A tryptophan in a loop, flanked by a glycine and an aspartate, was the most distinctive residue of this site on the 16S rRNA processing protein RimM. The binder was an antibody Fv, numbered here sequentially along each chain rather than by an antibody scheme. All structures and changes in binding were computed, not measured.

Target sequence: MAIFDDLRALYDNGWDASFDYKGQVCGIFPNSVYDIVVVLGDNKFKVSSFDELISLQIKGKTLLEIMSEVEVQYG

Starting Fv: VH: QVQLVQSGAEVKKPGSSVKVSCKASGGTFSTSVFHWVRQAPGQGLEWIGRIIVEFGRTNYNQKFKGRATITADKSTSTAYMELSSLRSEDTAVYYCARSSDSDYYYLAYWGQGTLVTVSS VL: QIQLTQSPSSLSASVGDRVTITCSASSSVSYLYWYQQKPGKAPKAWIYYTNKLESGVPSRFSGSGSGTDYTLTISSLQPEDFATYYCQQGSYGIVTFGGGTKVEIK

Predicted starting complex, target first:
């Protein structure tokens, strides 16, 4: 699972991600392993673990499913 | 060609503030990350903070949190760093740097630096 | 916050010498970056992703390392390599630099 491995790397290394999903600007910004900010268009979420990050759902889709549909910029 | 041109040298009194500008050309300003780094005379590089322009998101070195403010103006393609409550130990050259397109933590492009001197 | 310790803080070497600079991280990092700075000038991006040379960097430079221990090597020192070299990492929104290594040519 390439997206899962990429997201694990982001979490473990504290890297950022950005992508465009259906015309909305989205990003993932770890502040710590216990505080990750996720922006999906106008919606902002704070999660406190990797398990919460991969379990996050927007309108019935997980973050992994959304990210599999787009080109993600990591850094 | 990516270029970063900073505002000119400033002399400031203790207790005042300074705002340094960094005009960017080339690349896409709105999707850029700008970092600010300072260097006191004879000293190493000290990271102040960054702004991820598209999201308006900032991060600061804890040492400067509460005194440093990093902003960006998309209409003029200019990033700014303001440092308040200046002290003599804030005397330094202040650099802006722009990340590469593929890595927000790689300071790929640097401005020429702005000398800020704080003296009574 | 990850601390980067560069060693040595300064060195002098002859033209043609092999020079090795180390950068040790307080905890594991994935990528390390190197910058060259000459007196009175802004730093220049030099090595990225631990071992990739920036455009225009001579092939006598190399970077290596993983985990906590990283090196910058100059295989045959040239007069134009007189500079200070900084290592750098970034994670969780925060960037840190090493203290720098000043390279002087005898």
């Amino acid at each position: 699972m390439a997206i899962f491995d990429d997201l694990r790397a982001l979490y473990d290394n504290g890297w950022d991600a950005s992508f465009d999903y259906k015309g909305q600007v989205c990003g993932i910004f770890p502040n710590s392993v216990y505080d990750i900010v996720v922006v999906l268009g106008d919606n902002k979420f704070k999660v406190s673990s990797f398990d919460e990050l991969i379990s996050l759902q927007i309108k019935g889709k997980t973050l992994l499913e959304i990210m599999s549909e787009v080109e993600v910029q990591y850094g | 060609q990516v270029q970063l041109v900073q505002s000119g040298a400033e002399v400031k009194k203790p207790g005042s503030s300074v705002k340094v500008s960094c005009k960017a050309s080339g690349g896409t300003f709105s999707t850029s990350v700008f970092h600010w780094v300072r260097q006191a005379p004879g000293q190493g590089l000290e990271w102040i903070g960054r702004i991820i322009v598209e999201f308006g998101r900032t991060n600061y070195n804890q040492k400067f949190k509460g005194r440093a403010t990093i902003t960006a103006d998309k209409s003029t393609s200019t990033a700014y760093m303001e440092l308040s409550s200046l002290r003599s130990e804030d005397t330094a050259v202040y650099y802006c740097a722009r990340s590469s397109d593929s890595d927000y933590y790689y300071l790929a492009y640097w401005g020429q630096g702005t000398l800020v001197t704080v003296s009574s | 916050q990850i601390q980067l310790t560069q060693s040595p803080s300064s060195l002098s070497a002859s033209v043609g010498d092999r020079v090795t600079i180390t950068c040790s991280a307080s905890s594991s990092v994935s990528y390390l970056y190197w910058y060259q700075q000459k007196p009175g000038k802004a730093p220049k991006a030099w090595i990225y992703y631990t071992n990739k040379l920036e455009s225009g960097v001579p092939s006598r430079f190399s970077g290596s390392g993983s985990g906590t221990d990283y090196t910058l090597t100059i295989s045959s020192l040239q007069p134009e390599d007189f500079a200070t070299y900084y290592c750098q990492q970034g994670s969780y929104g925060i960037v840190t630099f090493g203290g720098g290594t000043k390279v002087e040519i005898k």

At the start, light-chain S30 and Y31 lay against that tryptophan, target W15. Light-chain Y92 reached across target residues 11 to 14 and 30 to 33. Heavy-chain I52, F55 and R57 gathered around target F29, and heavy-chain R50 formed a salt bridge with target D16. Each step was made on the best design so far, which I'll call the template.

The first step introduced S to A at light-chain position 30, and the prediction was tighter binding. In CDR-L1, the serine had hydrogen-bonded to target N13 and touched W15. Alanine gave up the hydrogen bond and rested against both. Since a hydroxyl has to shed water to enter an interface, a small nonpolar group may have been the cheaper fit. A30 was carried forward.

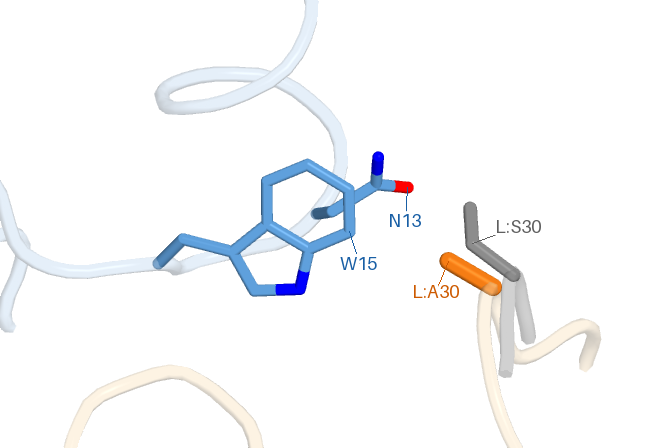
S to A at light-chain position 30 beside target N13 and W15, with the old side chain gray, the new one orange and target residues blue. These views use one predicted model apiece and draw its polar contacts as dashes; some don't hold up in repeat predictions, and the text doesn't count them.

When F to H at heavy-chain position 55 was tested, it came out about level with the template in predicted binding. This CDR-H2 phenylalanine had covered target strand residues S18, V25, C26, G27, F29 and V39. Histidine lost G27 and V39 but hydrogen-bonded to S18, while heavy-chain Y104 lost its own bond to S18 and picked up target G75. The trades apparently cancelled, and F55 stayed.

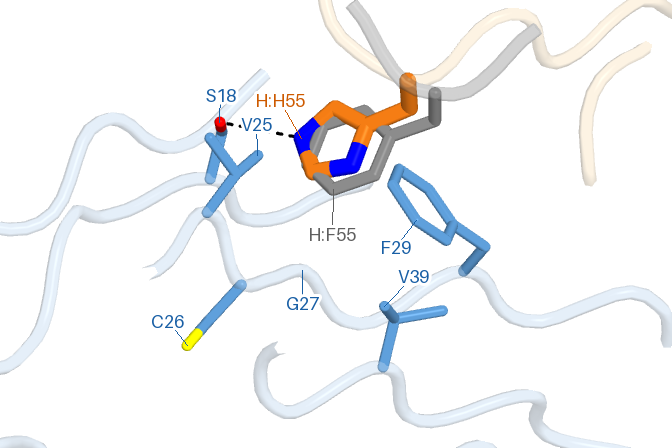
F to H at heavy-chain position 55, with target S18, V25, C26, G27, F29 and V39.

The variant with S to E at heavy-chain position 102 and Y to V at heavy-chain position 105 was predicted to be a far weaker binder than the template. In CDR-H3, S102 had only grazed the target's C-terminus, whereas Y105 had hydrogen-bonded to the backbone of target G14 and leaned on W15 and G75. The variant could not be placed reliably. Losing the ring or adding charge could each have hurt, and neither substitution was kept.

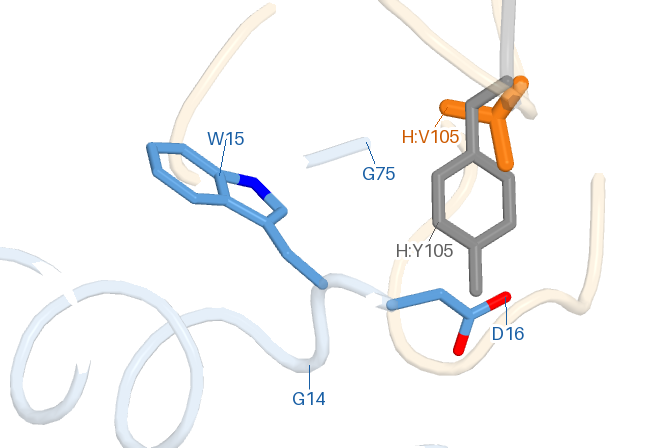
Y to V at heavy-chain position 105, with target G14, W15, D16 and G75.

Next came E to W at heavy-chain position 54 with G to F at light-chain position 93. The computed verdict was a large loss. Heavy-chain E54 had rested on target V25, and light-chain G93, in CDR-L3, had skimmed target G14 and P30. No dependable pose emerged. A ring in place of glycine may have crowded the loop, though this pair could not separate that from any effect of the tryptophan.

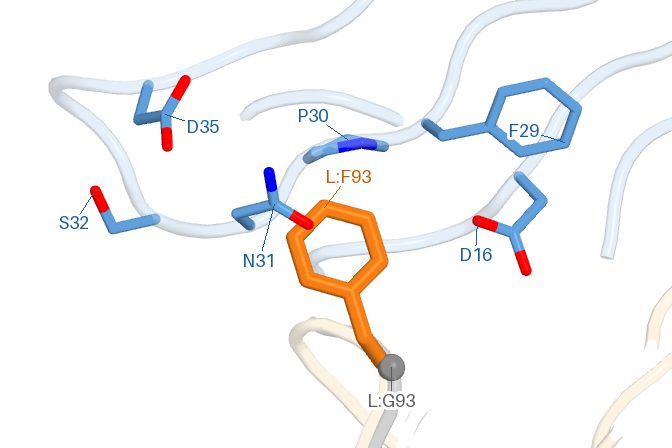
G to F at light-chain position 93, laid onto the earlier design's pose, with target D16, F29, P30, N31, S32 and D35.

With E to Y at heavy-chain position 54 and D to E at heavy-chain position 101, the Fv was expected to associate less readily than the template. Tyrosine kept the contact with target V25 and removed a negative charge near target D20, while residue 101 still only brushed target Q73. Heavy-chain F55, however, lost touch with target S18. That disturbance may have contributed, but the contacts offered no firm explanation. The template stood.

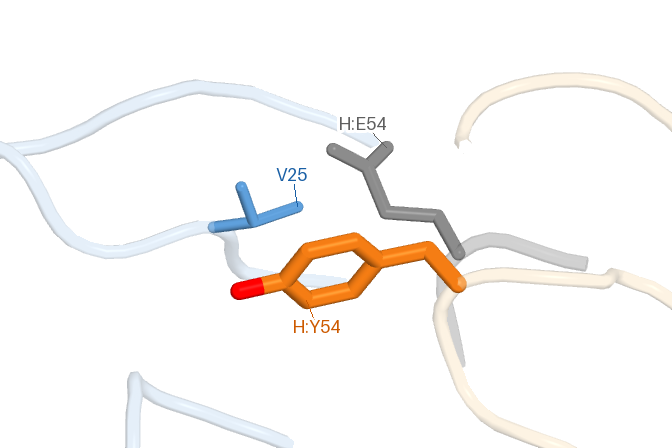
E to Y at heavy-chain position 54, beside target V25.

With S to N at light-chain position 91 in place, the Fv plausibly bound worse, according to the prediction. Serine had made only glancing contact with target N13 and G14, and asparagine settled against G14. Meanwhile, heavy-chain Y105 lost its hydrogen bond to the G14 backbone, and light-chain Y92 lost both its bond to the target D12 backbone and its contact with V33. The larger side chain seemed to gain its contact at its neighbours' expense, and S91 stayed.

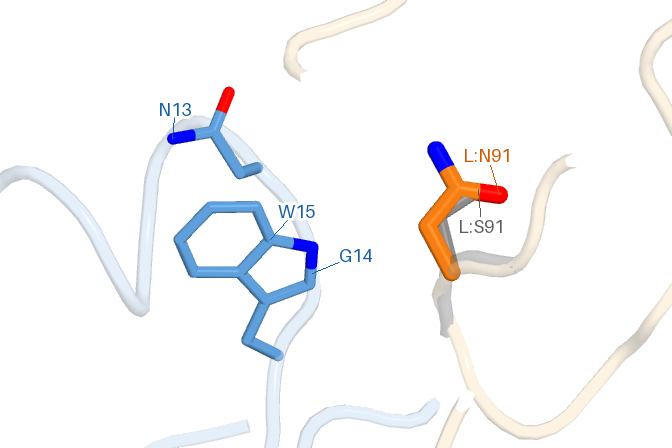
S to N at light-chain position 91, with target N13, G14 and W15.

Introducing G to D at light-chain position 93 gave much looser predicted binding. Glycine had sat at the edge of target G14 and P30, but the Fv now adopted a different pose, with the aspartate just reaching target D20, G23 and V25. This single substitution suggested that the original arrangement could not accommodate aspartate's size or charge there. It was dropped.

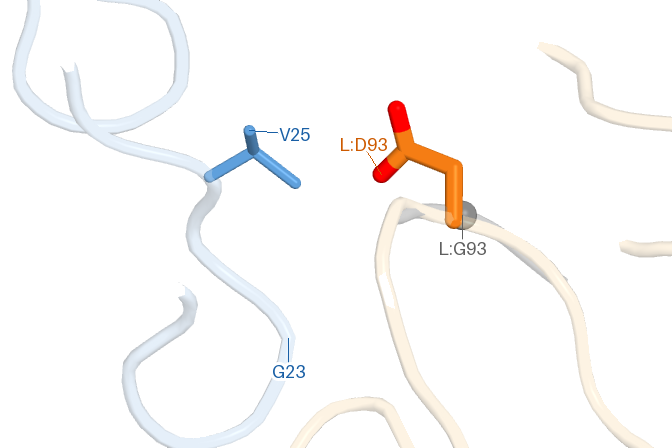
G to D at light-chain position 93, with the old binder laid onto the new pose beside target G23 and V25.

When R to I at heavy-chain position 57 and Y to F at heavy-chain position 105 were tested together, they came out ahead of the template in modelled binding. Isoleucine kept arginine's contact with target F29 but lost the hydrogen bond to N31, which heavy-chain N59 took over. Phenylalanine, lacking the hydroxyl, lost the bond to target G14 and only skimmed G14, W15, D16 and G75. A compact hydrophobe may have suited the F29 ring better than a long, charged side chain, but neither substitution was tested alone. Both joined the template.

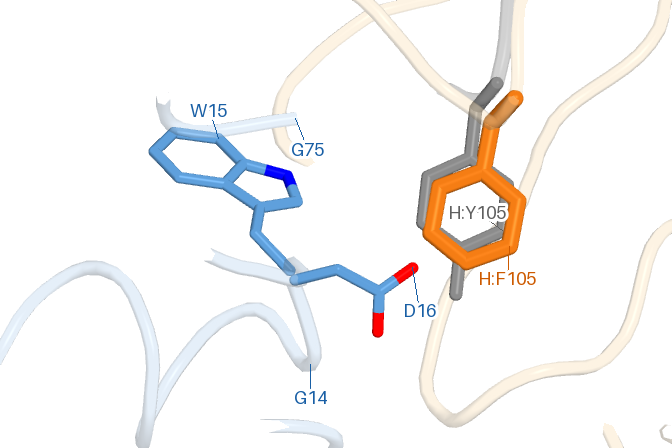
Y to F at heavy-chain position 105, with target G14, W15, D16 and G75.

The variant carrying D to S at heavy-chain position 103 and Y to T at light-chain position 92 was a weaker predicted binder than the template. Residue 103 hardly reached target G75 in either form. The tyrosine had hydrogen-bonded to the backbones of target Y11 and D12 and lain against N13, G14 and P30 through V33. Threonine retained only the backbone-to-backbone bond with G14 and contact with N31. Light-chain S91 gained a bond to the target N13 backbone, but the missing ring seemed the likeliest cause of the loss. The pair was discarded.

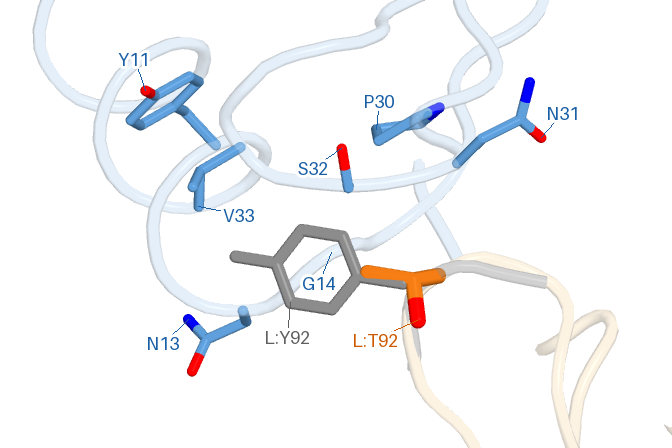
Y to T at light-chain position 92, with target Y11, N13, G14 and P30 through V33.

The following step combined F to E at heavy-chain position 55 with S to V at heavy-chain position 102. The computed verdict was a loss. Glutamate held on to only F29 and V39 of the target patch that phenylalanine had covered, and residue 102 stayed on the fringe of target Y74 and G75. A carboxylate was probably a poor match for that largely nonpolar patch, although the valine could not be cleared of blame. Neither was kept.

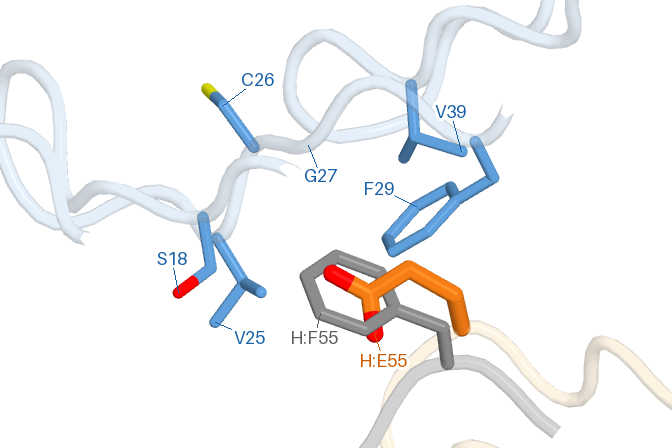
F to E at heavy-chain position 55, with target S18, V25, C26, G27, F29 and V39.

With F to L at heavy-chain position 55 and F to T at heavy-chain position 105, the Fv was expected to associate far less readily than the template. One ring had spread across the target's strands, and the other had hovered near target W15. With both gone, there was no trustworthy pose from which to read new contacts. Aromatic bulk may have mattered at either position or both, and the template kept its rings.

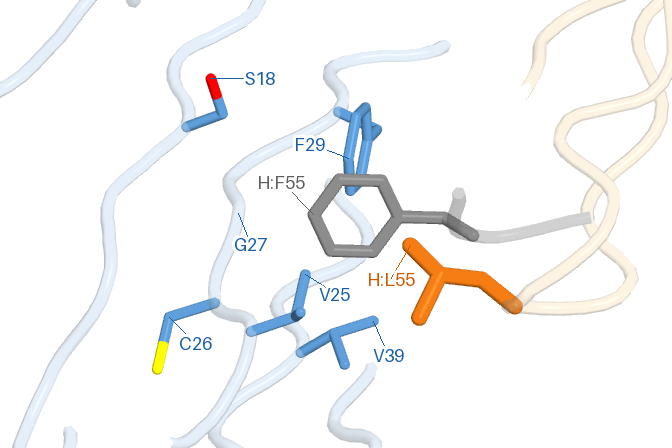
F to L at heavy-chain position 55, with target S18, V25, C26, G27, F29 and V39.

With Y to W at light-chain position 92 and G to D at light-chain position 93 in place, the modelled Fv plausibly bound far worse. The tyrosine's network around target G14 and P30 gave way to an uncertain placement. Aspartate at 93 had already been very damaging alone, so this rejected pair said little about tryptophan at 92.

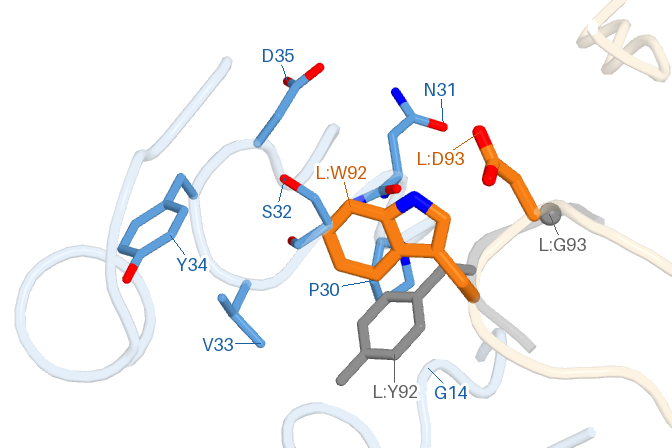
Y to W at light-chain position 92 and G to D at 93, laid onto the earlier design's pose, with target G14 and P30 through D35.

Introducing E to D at heavy-chain position 54 and G to A at light-chain position 93 left predicted binding about steady. The shorter acid kept only a faint contact with target V25. Alanine brushed target G14 and P30, as glycine had, and also N31. There seemed to be room for a methyl group at 93, but the template did not change.

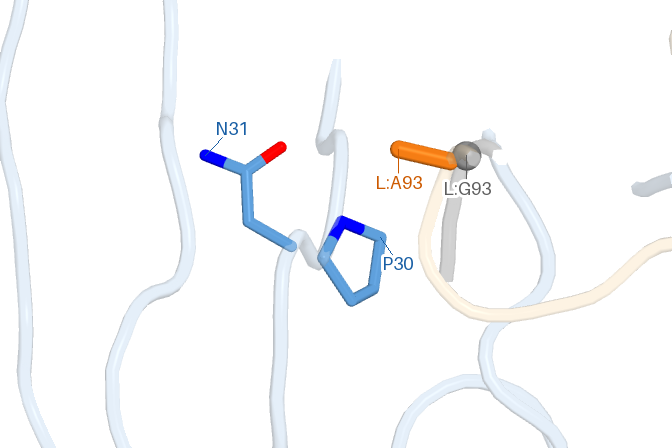
G to A at light-chain position 93, with target P30 and N31.

When Y to D at heavy-chain position 104 and A to L at heavy-chain position 108 were tested, the prediction put them ahead of the template. The tyrosine had lain against target D16 and hydrogen-bonded to S18. Aspartate still touched D16, but lost that bond and brought two negative charges together. Residue 108 had no consistent target contact before or after. The contacts did not explain the gain, and an effect on the shape of CDR-H3 is only a guess. Both substitutions were carried forward.

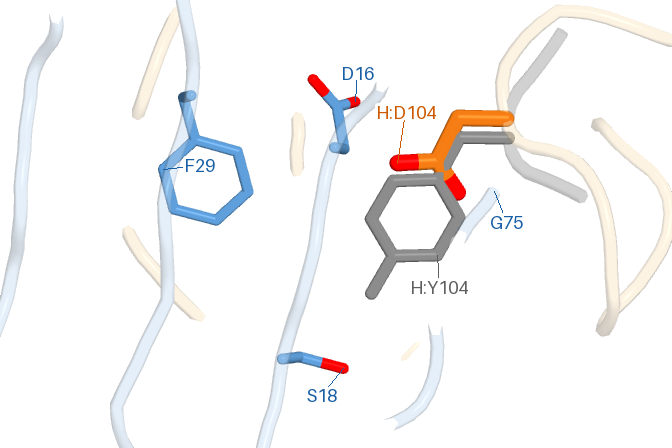
Y to D at heavy-chain position 104, with target D16, S18, F29 and G75.

With E to N at heavy-chain position 54, the Fv was expected to associate about as readily as the template. Asparagine rested on target V25 as glutamate had, while heavy-chain F55 slipped off target G27. The negative charge at 54 appeared dispensable, but removing it brought no clear benefit, and E54 stayed.

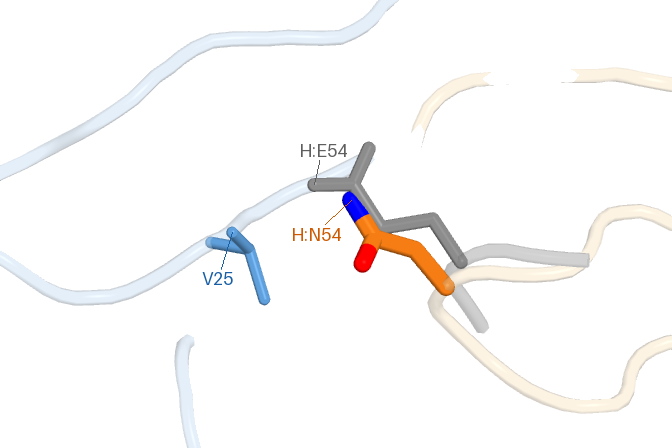
E to N at heavy-chain position 54, beside target V25.

The best design overall therefore carried light-chain A30 and heavy-chain I57, D104, F105 and L108. It was predicted to bind far better than the starting Fv, with a confidently modelled interface.

Final Fv: VH: QVQLVQSGAEVKKPGSSVKVSCKASGGTFSTSVFHWVRQAPGQGLEWIGRIIVEFGITNYNQKFKGRATITADKSTSTAYMELSSLRSEDTAVYYCARSSDSDDFYLLYWGQGTLVTVSS VL: QIQLTQSPSSLSASVGDRVTITCSASSSVAYLYWYQQKPGKAPKAWIYYTNKLESGVPSRFSGSGSGTDYTLTISSLQPEDFATYYCQQGSYGIVTFGGGTKVEIK

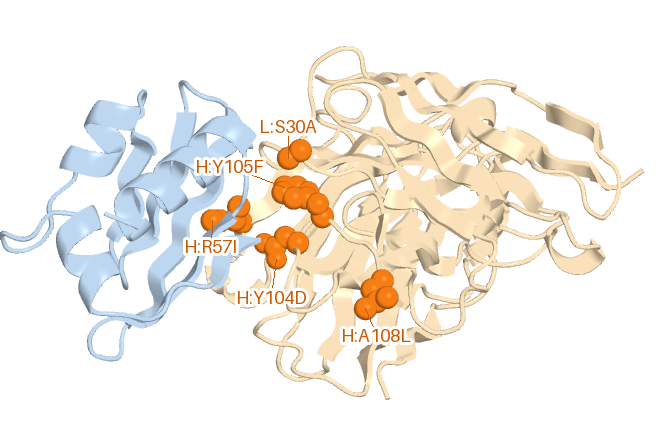
The whole final complex, with the target pale blue, the binder pale orange and side chains that differ from the start as orange spheres.

Taken together, the predictions favored a binder built around two aromatic residues: light-chain Y92, lying along target P30 to V33 and bonding to the backbone of Y11, D12 and G14, and heavy-chain F55, covering the strands around target F29. Histidine was tolerated at 55. Heavy-chain I52 and I57 added nonpolar contact with F29, while heavy-chain R50 and N59 supplied polar partners for target D16 and N31, although positions 50, 52 and 59 were never varied. Beside target W15, alanine was preferred to serine at light-chain 30, next to Y31.

The predictions also favored small residues on either side of light-chain Y92, namely serine at 91 and glycine or alanine at 93. Paired substitutions pointed, less firmly, to a ring at heavy-chain 105 and to heavy-chain D104 together with L108. Heavy-chain 54 accepted E, D or N, while aromatics there appeared only in losing pairs. The clearest things to avoid were asparagine at light-chain 91 and aspartate at light-chain 93, followed by bulk at 93 and the loss of a ring at light-chain 92 or heavy-chain 55 or 105.